The starting design is a 71-residue minibinder against glycerol dehydrogenase from Clostridium sp.

Target: MAGTSRPCSGSEHMISHSIDYILGGRAPHGIQVALGTIISLMLYKEDYSVIIDIYKRLEISLPKLTREEFLRVMDYAPETRKGRYTIFDTIDDKKVYEDIYEELSHMGIF

Starting binder: SAEEIAKEVADALQDLFDDVRKNFKGGASDLKDVADIKRKKKDGKDVTIVEVTLKDKNGTKYTPEIPVKNQ

This is the structural model for those sequences.
Amino acid sequence: MAGTSRPCSGSEHMISHSIDYILGGRAPHGIQVALGTIISLMLYKEDYSVIIDIYKRLEISLPKLTREEFLRVMDYAPETRKGRYTIFDTIDDKKVYEDIYEELSHMGIF
Amino acid sequence: SAEEIAKEVADALQDLFDDVRKNFKGGASDLKDVADIKRKKKDGKDVTIVEVTLKDKNGTKYTPEIPVKNQ
């Protein structure tokens, strides 16, 4: 009958599913996907500031992850794909995840 | 591609706002389909954008545009 889940097709959903699997879930699905979208835009090297402005204006709190939690989530996220080409297939050096964590921490999101 | 990134952003915003509507007690107004993907000219270039229509907690409309560059 009625399905309640969206098909996962992008890196932002893969990150959300990884939070569910690795950490047992830290926020409602759409809020985890919002965090995943910010991370994905940073990986794509796109401007993510408008997303941050949206959540601040709507007063939405994003889940805070520790550095260890974040790195585990990002390491697992590619495992949620089913042979689909994603941004994760372009990442050669996982130092980019450390850089993203440091930037998000500087912004007060983590 | 820019269009793929824009679809990911639009889907994420729909999920976010669906959850906000479910959990927000203090006056989330009608959050319709909140994101459109459009092509616009900015500085003479065609860009793909996600256009979002929101109401804040005061009921004021706010229409941010999230540009996605392909190059």
């Amino acid at each position: 009958m009625a399905g309640t889940s969206r098909p996962c097709s992008g890196s932002e959903h893969m990150i959300s599913h990884s939070i569910d699997y690795i950490l047992g879930g830290r926020a409602p699905h759409g809020i985890q996907v919002a965090l995943g979208t910010i991370i994905s835009l940073m990986l794509y090297k796109e401007d993510y500031s408008v997303i941050i402005d949206i959540y601040k204006r709507l007063e939405i709190s994003l889940p805070k992850l520790t550095r260890e939690e974040f790195l585990r989530v990002m390491d697992y996220a590619p495992e949620t794909r089913k042979g689909r080409y994603t941004i994760f297939d372009t990442i050669d050096d996982k130092k980019v995840y450390e850089d993203i964590y440091e930037e998000l921490s500087h912004m007060g999101i983590f | 591609s820019a269009e793929e990134i824009a679809k990911e952003v639009a889907d994420a915003l729909q999920d976010l706002f669906d959850d906000v509507r479910k959990n927000f007690k203090g006056g989330a107004s009608d959050l319709k389909d909140v994101a459109d993907i459009k092509r616009k000219k900015k500085d003479g270039k065609d860009v793909t954008i996600v256009e979002v229509t929101l109401k804040d907690k005061n009921g004021t409309k706010y229409t941010p545009e999230i540009p996605v560059k392909n190059q």

The binder's first helix lies across the target's helices, with Val9 on target Leu41, Leu13 on target Ile51 and Leu16 on target Ile31, Ala34 and Ile60. Its strands and loops cover the stretch around target Ile54 and Arg57. All structures and binding effects here are computed, not measured. Each trial mutates the binder and is compared with the incumbent, the best design so far.

## Trial 1: L16M + F17H

Leu16 sits against target Ile31, Ala34 and Ile60, while Phe17 grazes target Ile54. Predicted binding is weaker, with no reliable pose. A flexible methionine and a polar histidine may suit this greasy surface less well.

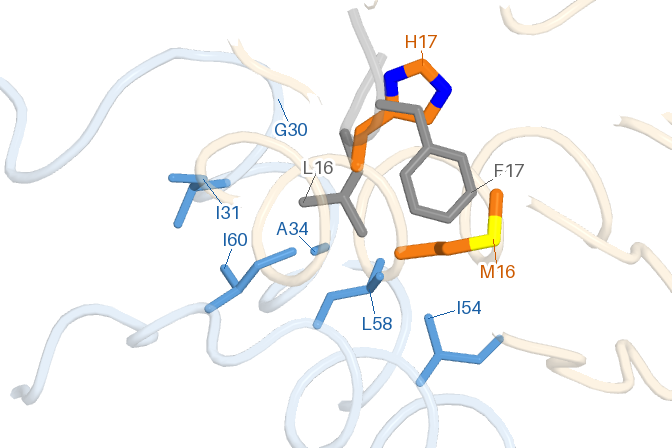
F17H and L16M overlaid on the incumbent's pose near target Ile31, Ile54 and Ile60, with old side chains gray, new ones orange and target residues blue. The close-ups each come from a single predicted structure, whose polar contacts are dashed; the discussion ignores those that don't recur across predictions.

## Trial 2: V20L + Y62F

Val20 touches target Ile60, and Tyr62 rests on target Arg57. The pair is predicted to strengthen binding and becomes the incumbent. The pose shifts: Leu20 keeps its partner, Phe62 adds target Leu58, and binder Leu16 reaches target Tyr55. Fuller hydrophobic packing probably helps.

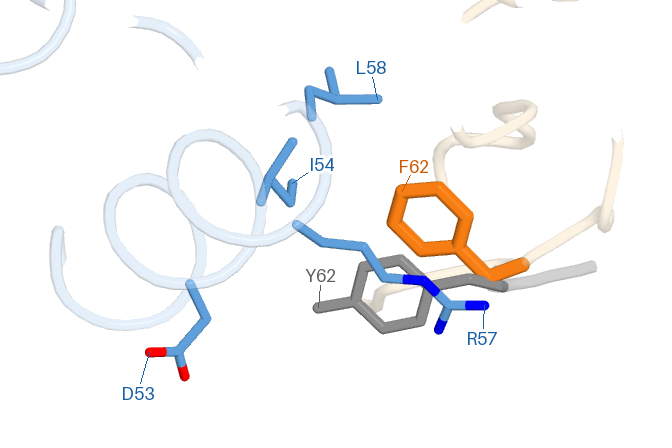
Y62F beside target Ile54, Arg57 and Leu58.

## Trial 3: E4Q + D11E

Glu4 has no lasting contact, while Asp11 forms a salt bridge with target Arg6. Predicted binding is much weaker. The model cannot place this variant confidently, so contacts offer no explanation.

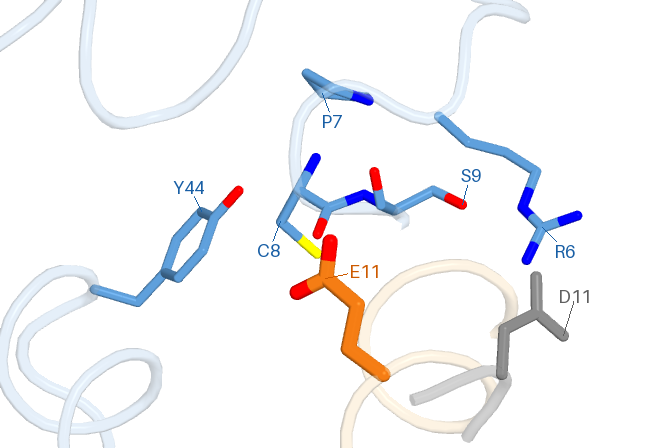
D11E overlaid on the incumbent's pose near target Arg6.

## Trial 4: K57R + V68N

Lys57 makes a salt bridge with target Glu59, and Val68 brushes target Glu46. These mutations are predicted to be strongly deleterious. Although arginine keeps the charge, no dependable pose emerges, and the cause is unclear.

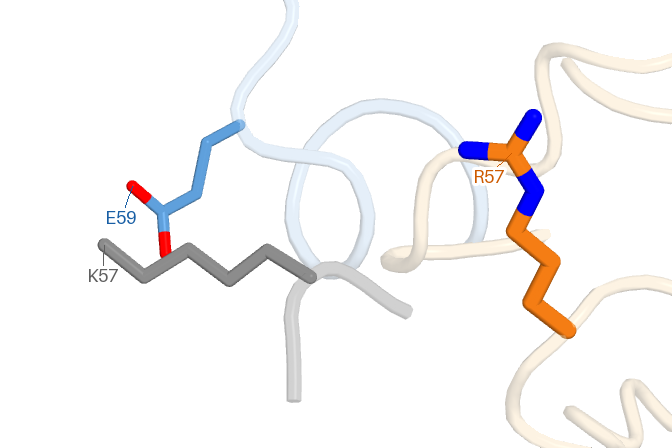
K57R overlaid on the incumbent's pose beside target Glu59.

## Trial 5: A12R + F62H

Ala12 just reaches target Glu12, while Phe62 lies against target Arg57 and Leu58. The pair is predicted to weaken binding greatly, leaving the pose uncertain. Arginine may crowd the helix face, and histidine offers less hydrophobic surface.

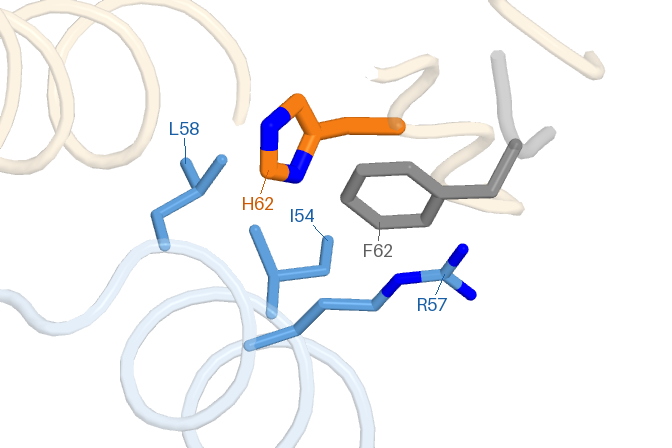
F62H overlaid on the incumbent's pose near target Arg57 and Leu58.

## Trial 6: D15A + K69R

Asp15 skims target His13, and Lys69 hydrogen-bonds with target Lys45 and Glu46. Predicted binding is weaker. Neither replacement holds a contact, and the shifted binder loses packing on target Ile51, Ile54 and Ile60, which likely accounts for the decline.

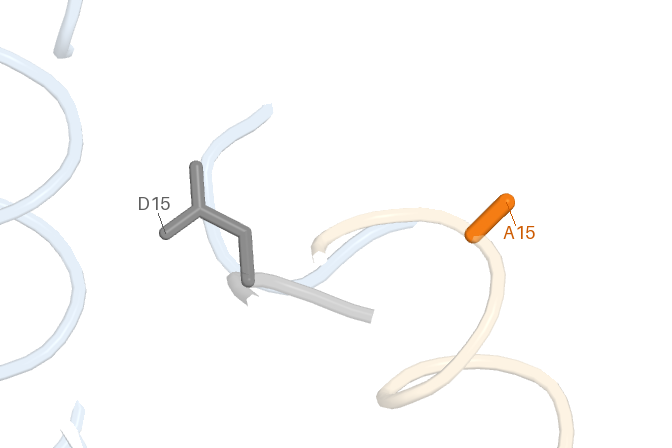
D15A with the old binder overlaid on the new pose and no target residue close enough to draw.

## Trial 7: I5R + D11S

Ile5 leans on target Glu46, and Asp11 pairs with target Arg6. The change is predicted to be neutral. Ser11 gives up its salt bridge while Arg5 forms one with target Glu46, in a shifted pose. Gain and loss may cancel.

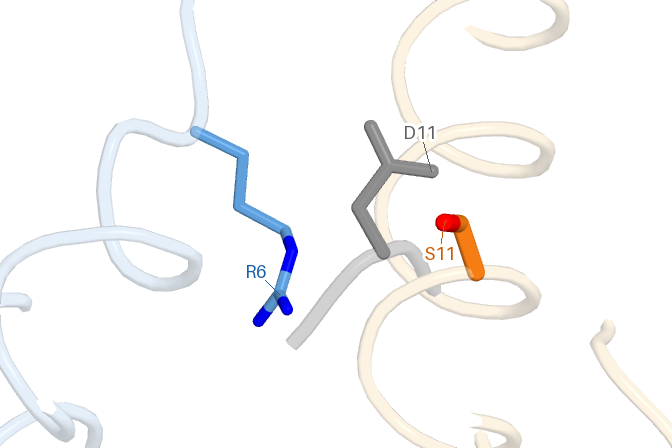
D11S beside target Arg6.

## Trial 8: E8Q + D56P

Glu8 lightly touches target Tyr44, and Asp56 has a salt bridge with target Arg57. Predicted binding is far weaker, without a trustworthy pose. Proline removes the charge and may distort the binder's strand, though glutamine could share the blame.

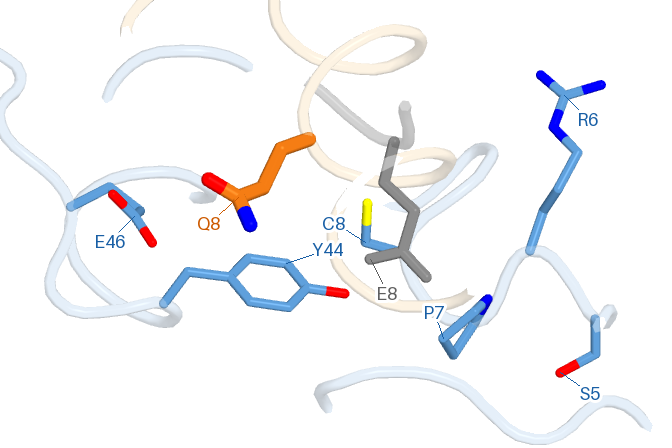
E8Q overlaid on the incumbent's pose near target Tyr44.

## Trial 9: E8M + K55W

Glu8 grazes target Tyr44, as Lys55 does target Leu58. The mutations are predicted to be beneficial, and both carry forward. Met8 settles against target Glu12, Ser40 and Leu41, while Trp55 remains peripheral. Replacing an acid near target Glu12 with a nonpolar chain plausibly helps, but neither mutation is tested alone.

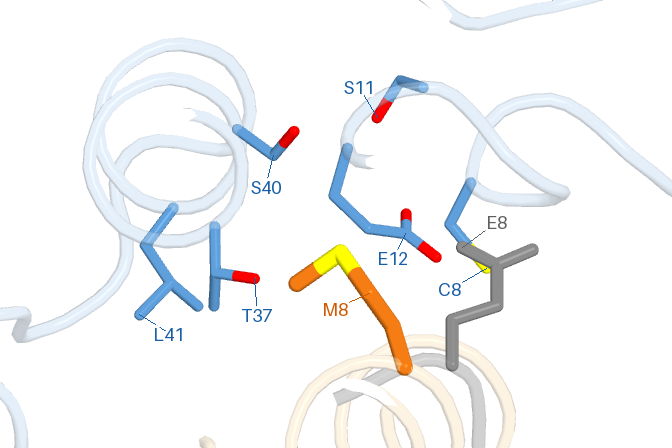
E8M near target Glu12, Ser40 and Leu41, with the old binder overlaid on the new pose.

## Trial 10: A12L + F62I

Ala12 rests on target Thr37, and Phe62 on target Arg57 and Leu58. This pair is predicted to weaken binding. Leu12 adds target Val33, Ala34 and Tyr55, but Ile62 loses target Leu58, and binder Asp56 loses its salt bridge. The added bulk may disturb the fit elsewhere.

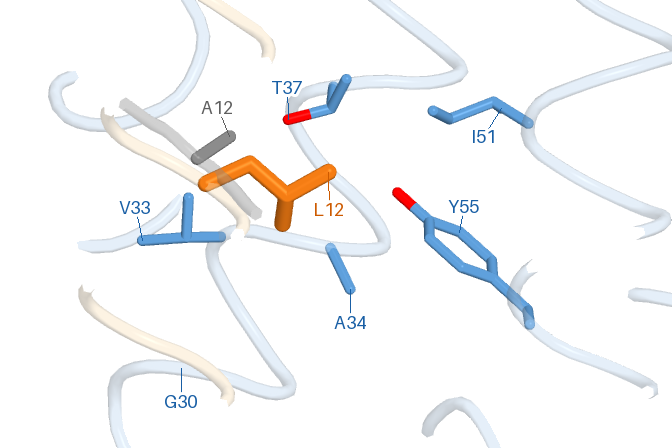
A12L among target Val33, Ala34, Thr37 and Tyr55.

## Trial 11: K57H + F62W

Lys57 touches target Glu59, while Phe62 covers target Arg57 and Leu58. Predicted binding is essentially unchanged, so the incumbent stays. His57 disengages, and Trp62 spreads over target Asp53, Ile54 and Arg57. A larger ring appears to be tolerated.

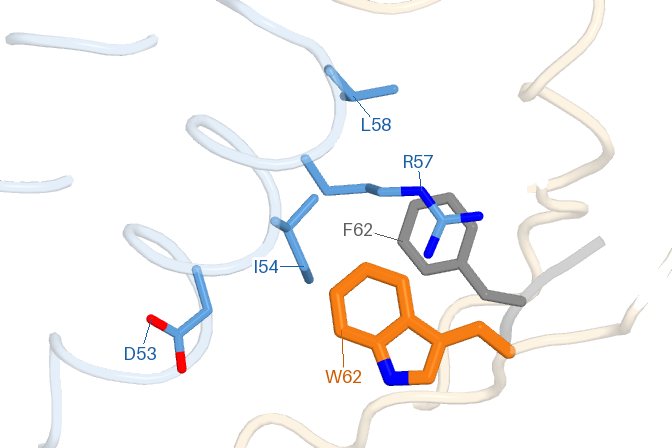
F62W beside target Asp53, Ile54 and Arg57.

## Trial 12: F17L + L20A

Phe17 contacts target Leu58, and Leu20 contacts target Ile60. The predicted effect is neutral, and the incumbent remains. Both smaller side chains lose their partners, suggesting that these contacts are dispensable here.

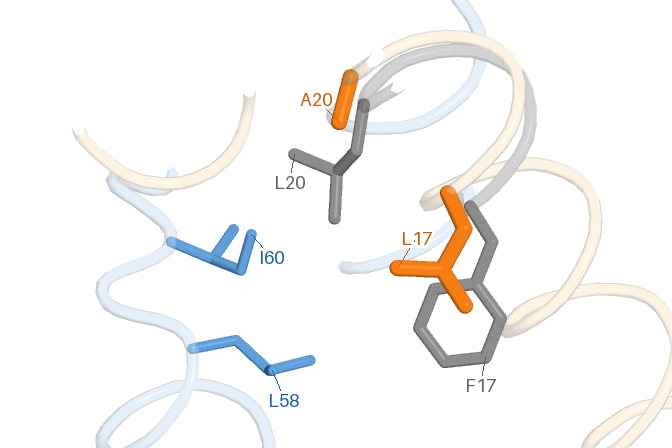
L20A and F17L near target Leu58 and Ile60.

## Trial 13: D19R + F62M

Asp19 hydrogen-bonds to the backbone of target Gly30, and Phe62 sits on target Arg57 and Leu58. The pair is predicted to be highly deleterious, with no reliable pose. Target Gly30 starts a helix, where exposed backbone NH groups should welcome aspartate over arginine. Losing the ring at binder position 62 may also matter.

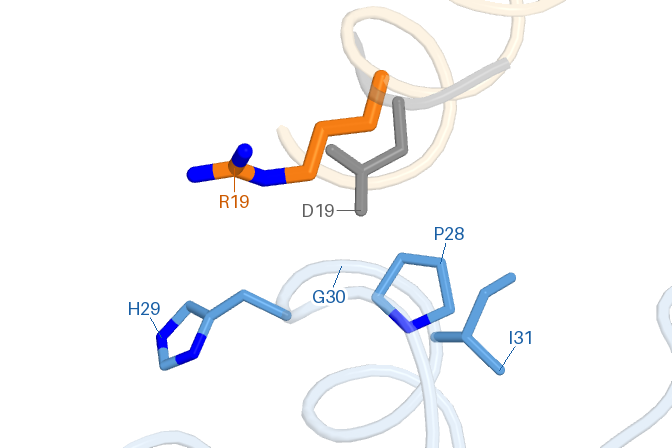
D19R near target His29, Gly30 and Ile31.

## Trial 14: L16E + V68A

Leu16 nestles among target Ile31, Ala34, Tyr55 and Ile60, while Val68 skims target Glu46. Predicted binding weakens sharply, and the pose is unresolved. Burying a charge in this hydrophobic pocket is the likeliest cost.

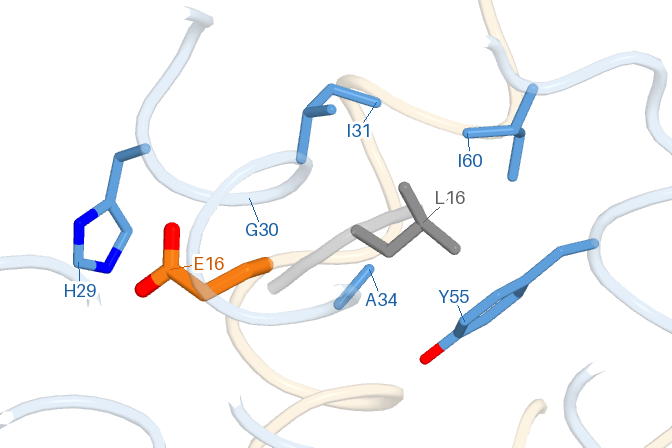
L16E overlaid on the incumbent's pose among target Ile31, Ala34, Tyr55 and Ile60.

## Trial 15: E4M + D30H

Glu4 brushes target Arg6, Pro7 and Cys8, while Asp30 has no stable partner. Predicted binding is stronger, making this the incumbent. Met4 lies on target Cys8, Ser9 and Tyr44, and binder Ile66 regains target Ile51. His30 stays uninvolved, so the new packing is the more likely source.

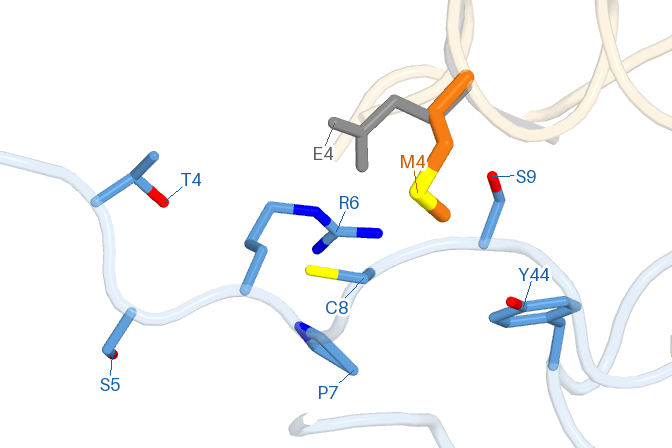
E4M beside target Cys8, Ser9 and Tyr44.

## Trial 16: D15L + P67Y

Asp15 grazes target His13, and Pro67 skirts target Glu46, Asp47 and Val50. The pair is predicted to strengthen binding and is kept. Leu15 covers target His29, Gly30 and Val33, probably extending the hydrophobic face. Tyr67 makes little contact, but nearby binder Asn70 gains a hydrogen bond to the backbone of target Tyr44, so either mutation may contribute.

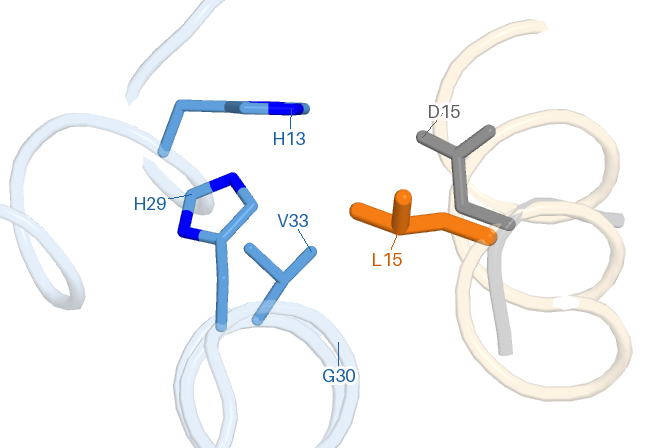
D15L against target His29, Gly30 and Val33.

## Trial 17: M8Y + F62V

Met8 fits against target Glu12, Ser40, Leu41 and Tyr44, and Phe62 against target Arg57. Predicted binding is much weaker. Tyr8 keeps those partners and adds hydrogen bonds, and Val62 keeps its contact, yet binder Met4 and Leu15 lose packing. Tyrosine may wedge the helix away, or valine may be too small.

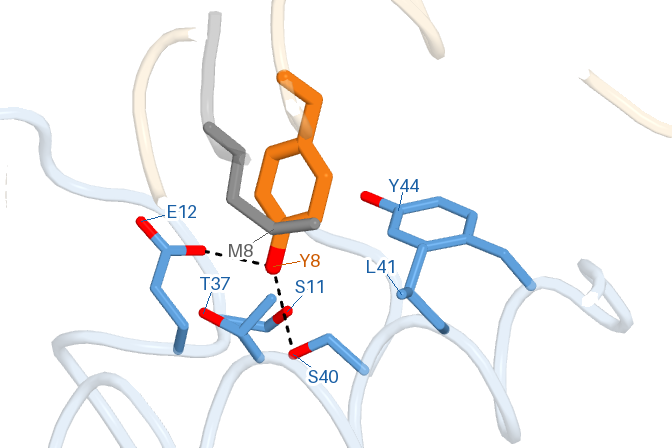
M8Y among target Glu12, Ser40, Leu41 and Tyr44.

## Trial 18: L16M + D19S

Leu16 touches target Ile31, Tyr55 and Ile60, while Asp19 both hydrogen-bonds to and rests on target Gly30. The mutations are predicted to be deleterious. Met16 trades target Ile31 for Ala34, and Ser19 keeps only the hydrogen bond. A looser fit or the lost negative charge could be responsible.

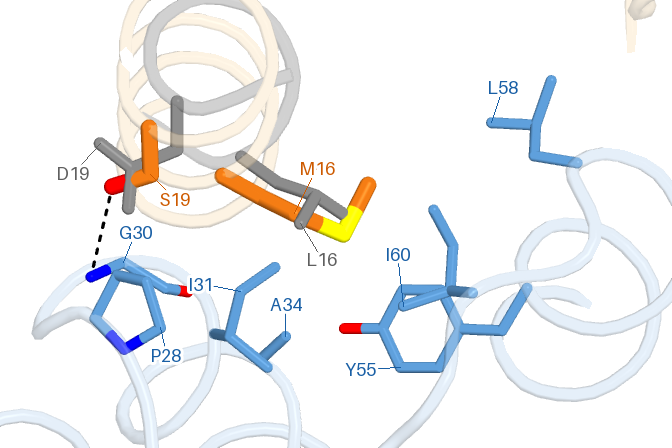
L16M and D19S near target Gly30, Ile31, Ala34 and Ile60.

## What the target wants

The best design comes from trial 16 and carries E4M + E8M + D15L + V20L + D30H + K55W + Y62F + P67Y. Its predicted binding is far stronger than the start's, and its modelled interface is confident.

Final binder: SAEMIAKMVADALQLLFDDLRKNFKGGASHLKDVADIKRKKKDGKDVTIVEVTLWDKNGTKFTPEIYVKNQ

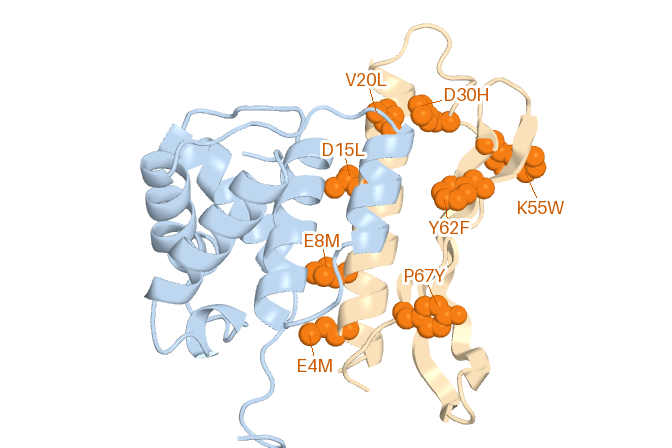
The final complex, with the target pale blue, the binder pale orange and side chains that differ from the start as orange spheres.

The predictions favor a long hydrophobic face on the binder's first helix: methionines at positions 4 and 8 near target Tyr44, leucine at 15 over target Val33, and leucine at 16 among target Ile31, Tyr55 and Ile60. They also favor a small residue at binder position 12, aspartate at 19 against the backbone of target Gly30, and phenylalanine or tryptophan at 62 on target Arg57. Binder Leu13, Val52, Pro64 and Ile66 cover target Ile54, while binder Lys69 and Asn70 hydrogen-bond with target Glu46.

In the binder, the predictions argue against charge or methionine at 16, bulk at 12, arginine at 19, proline at 56, and histidine or aliphatic residues at 62. Because all mutations come in pairs, each preference is an inference, and added contacts alone do not guarantee stronger predicted binding.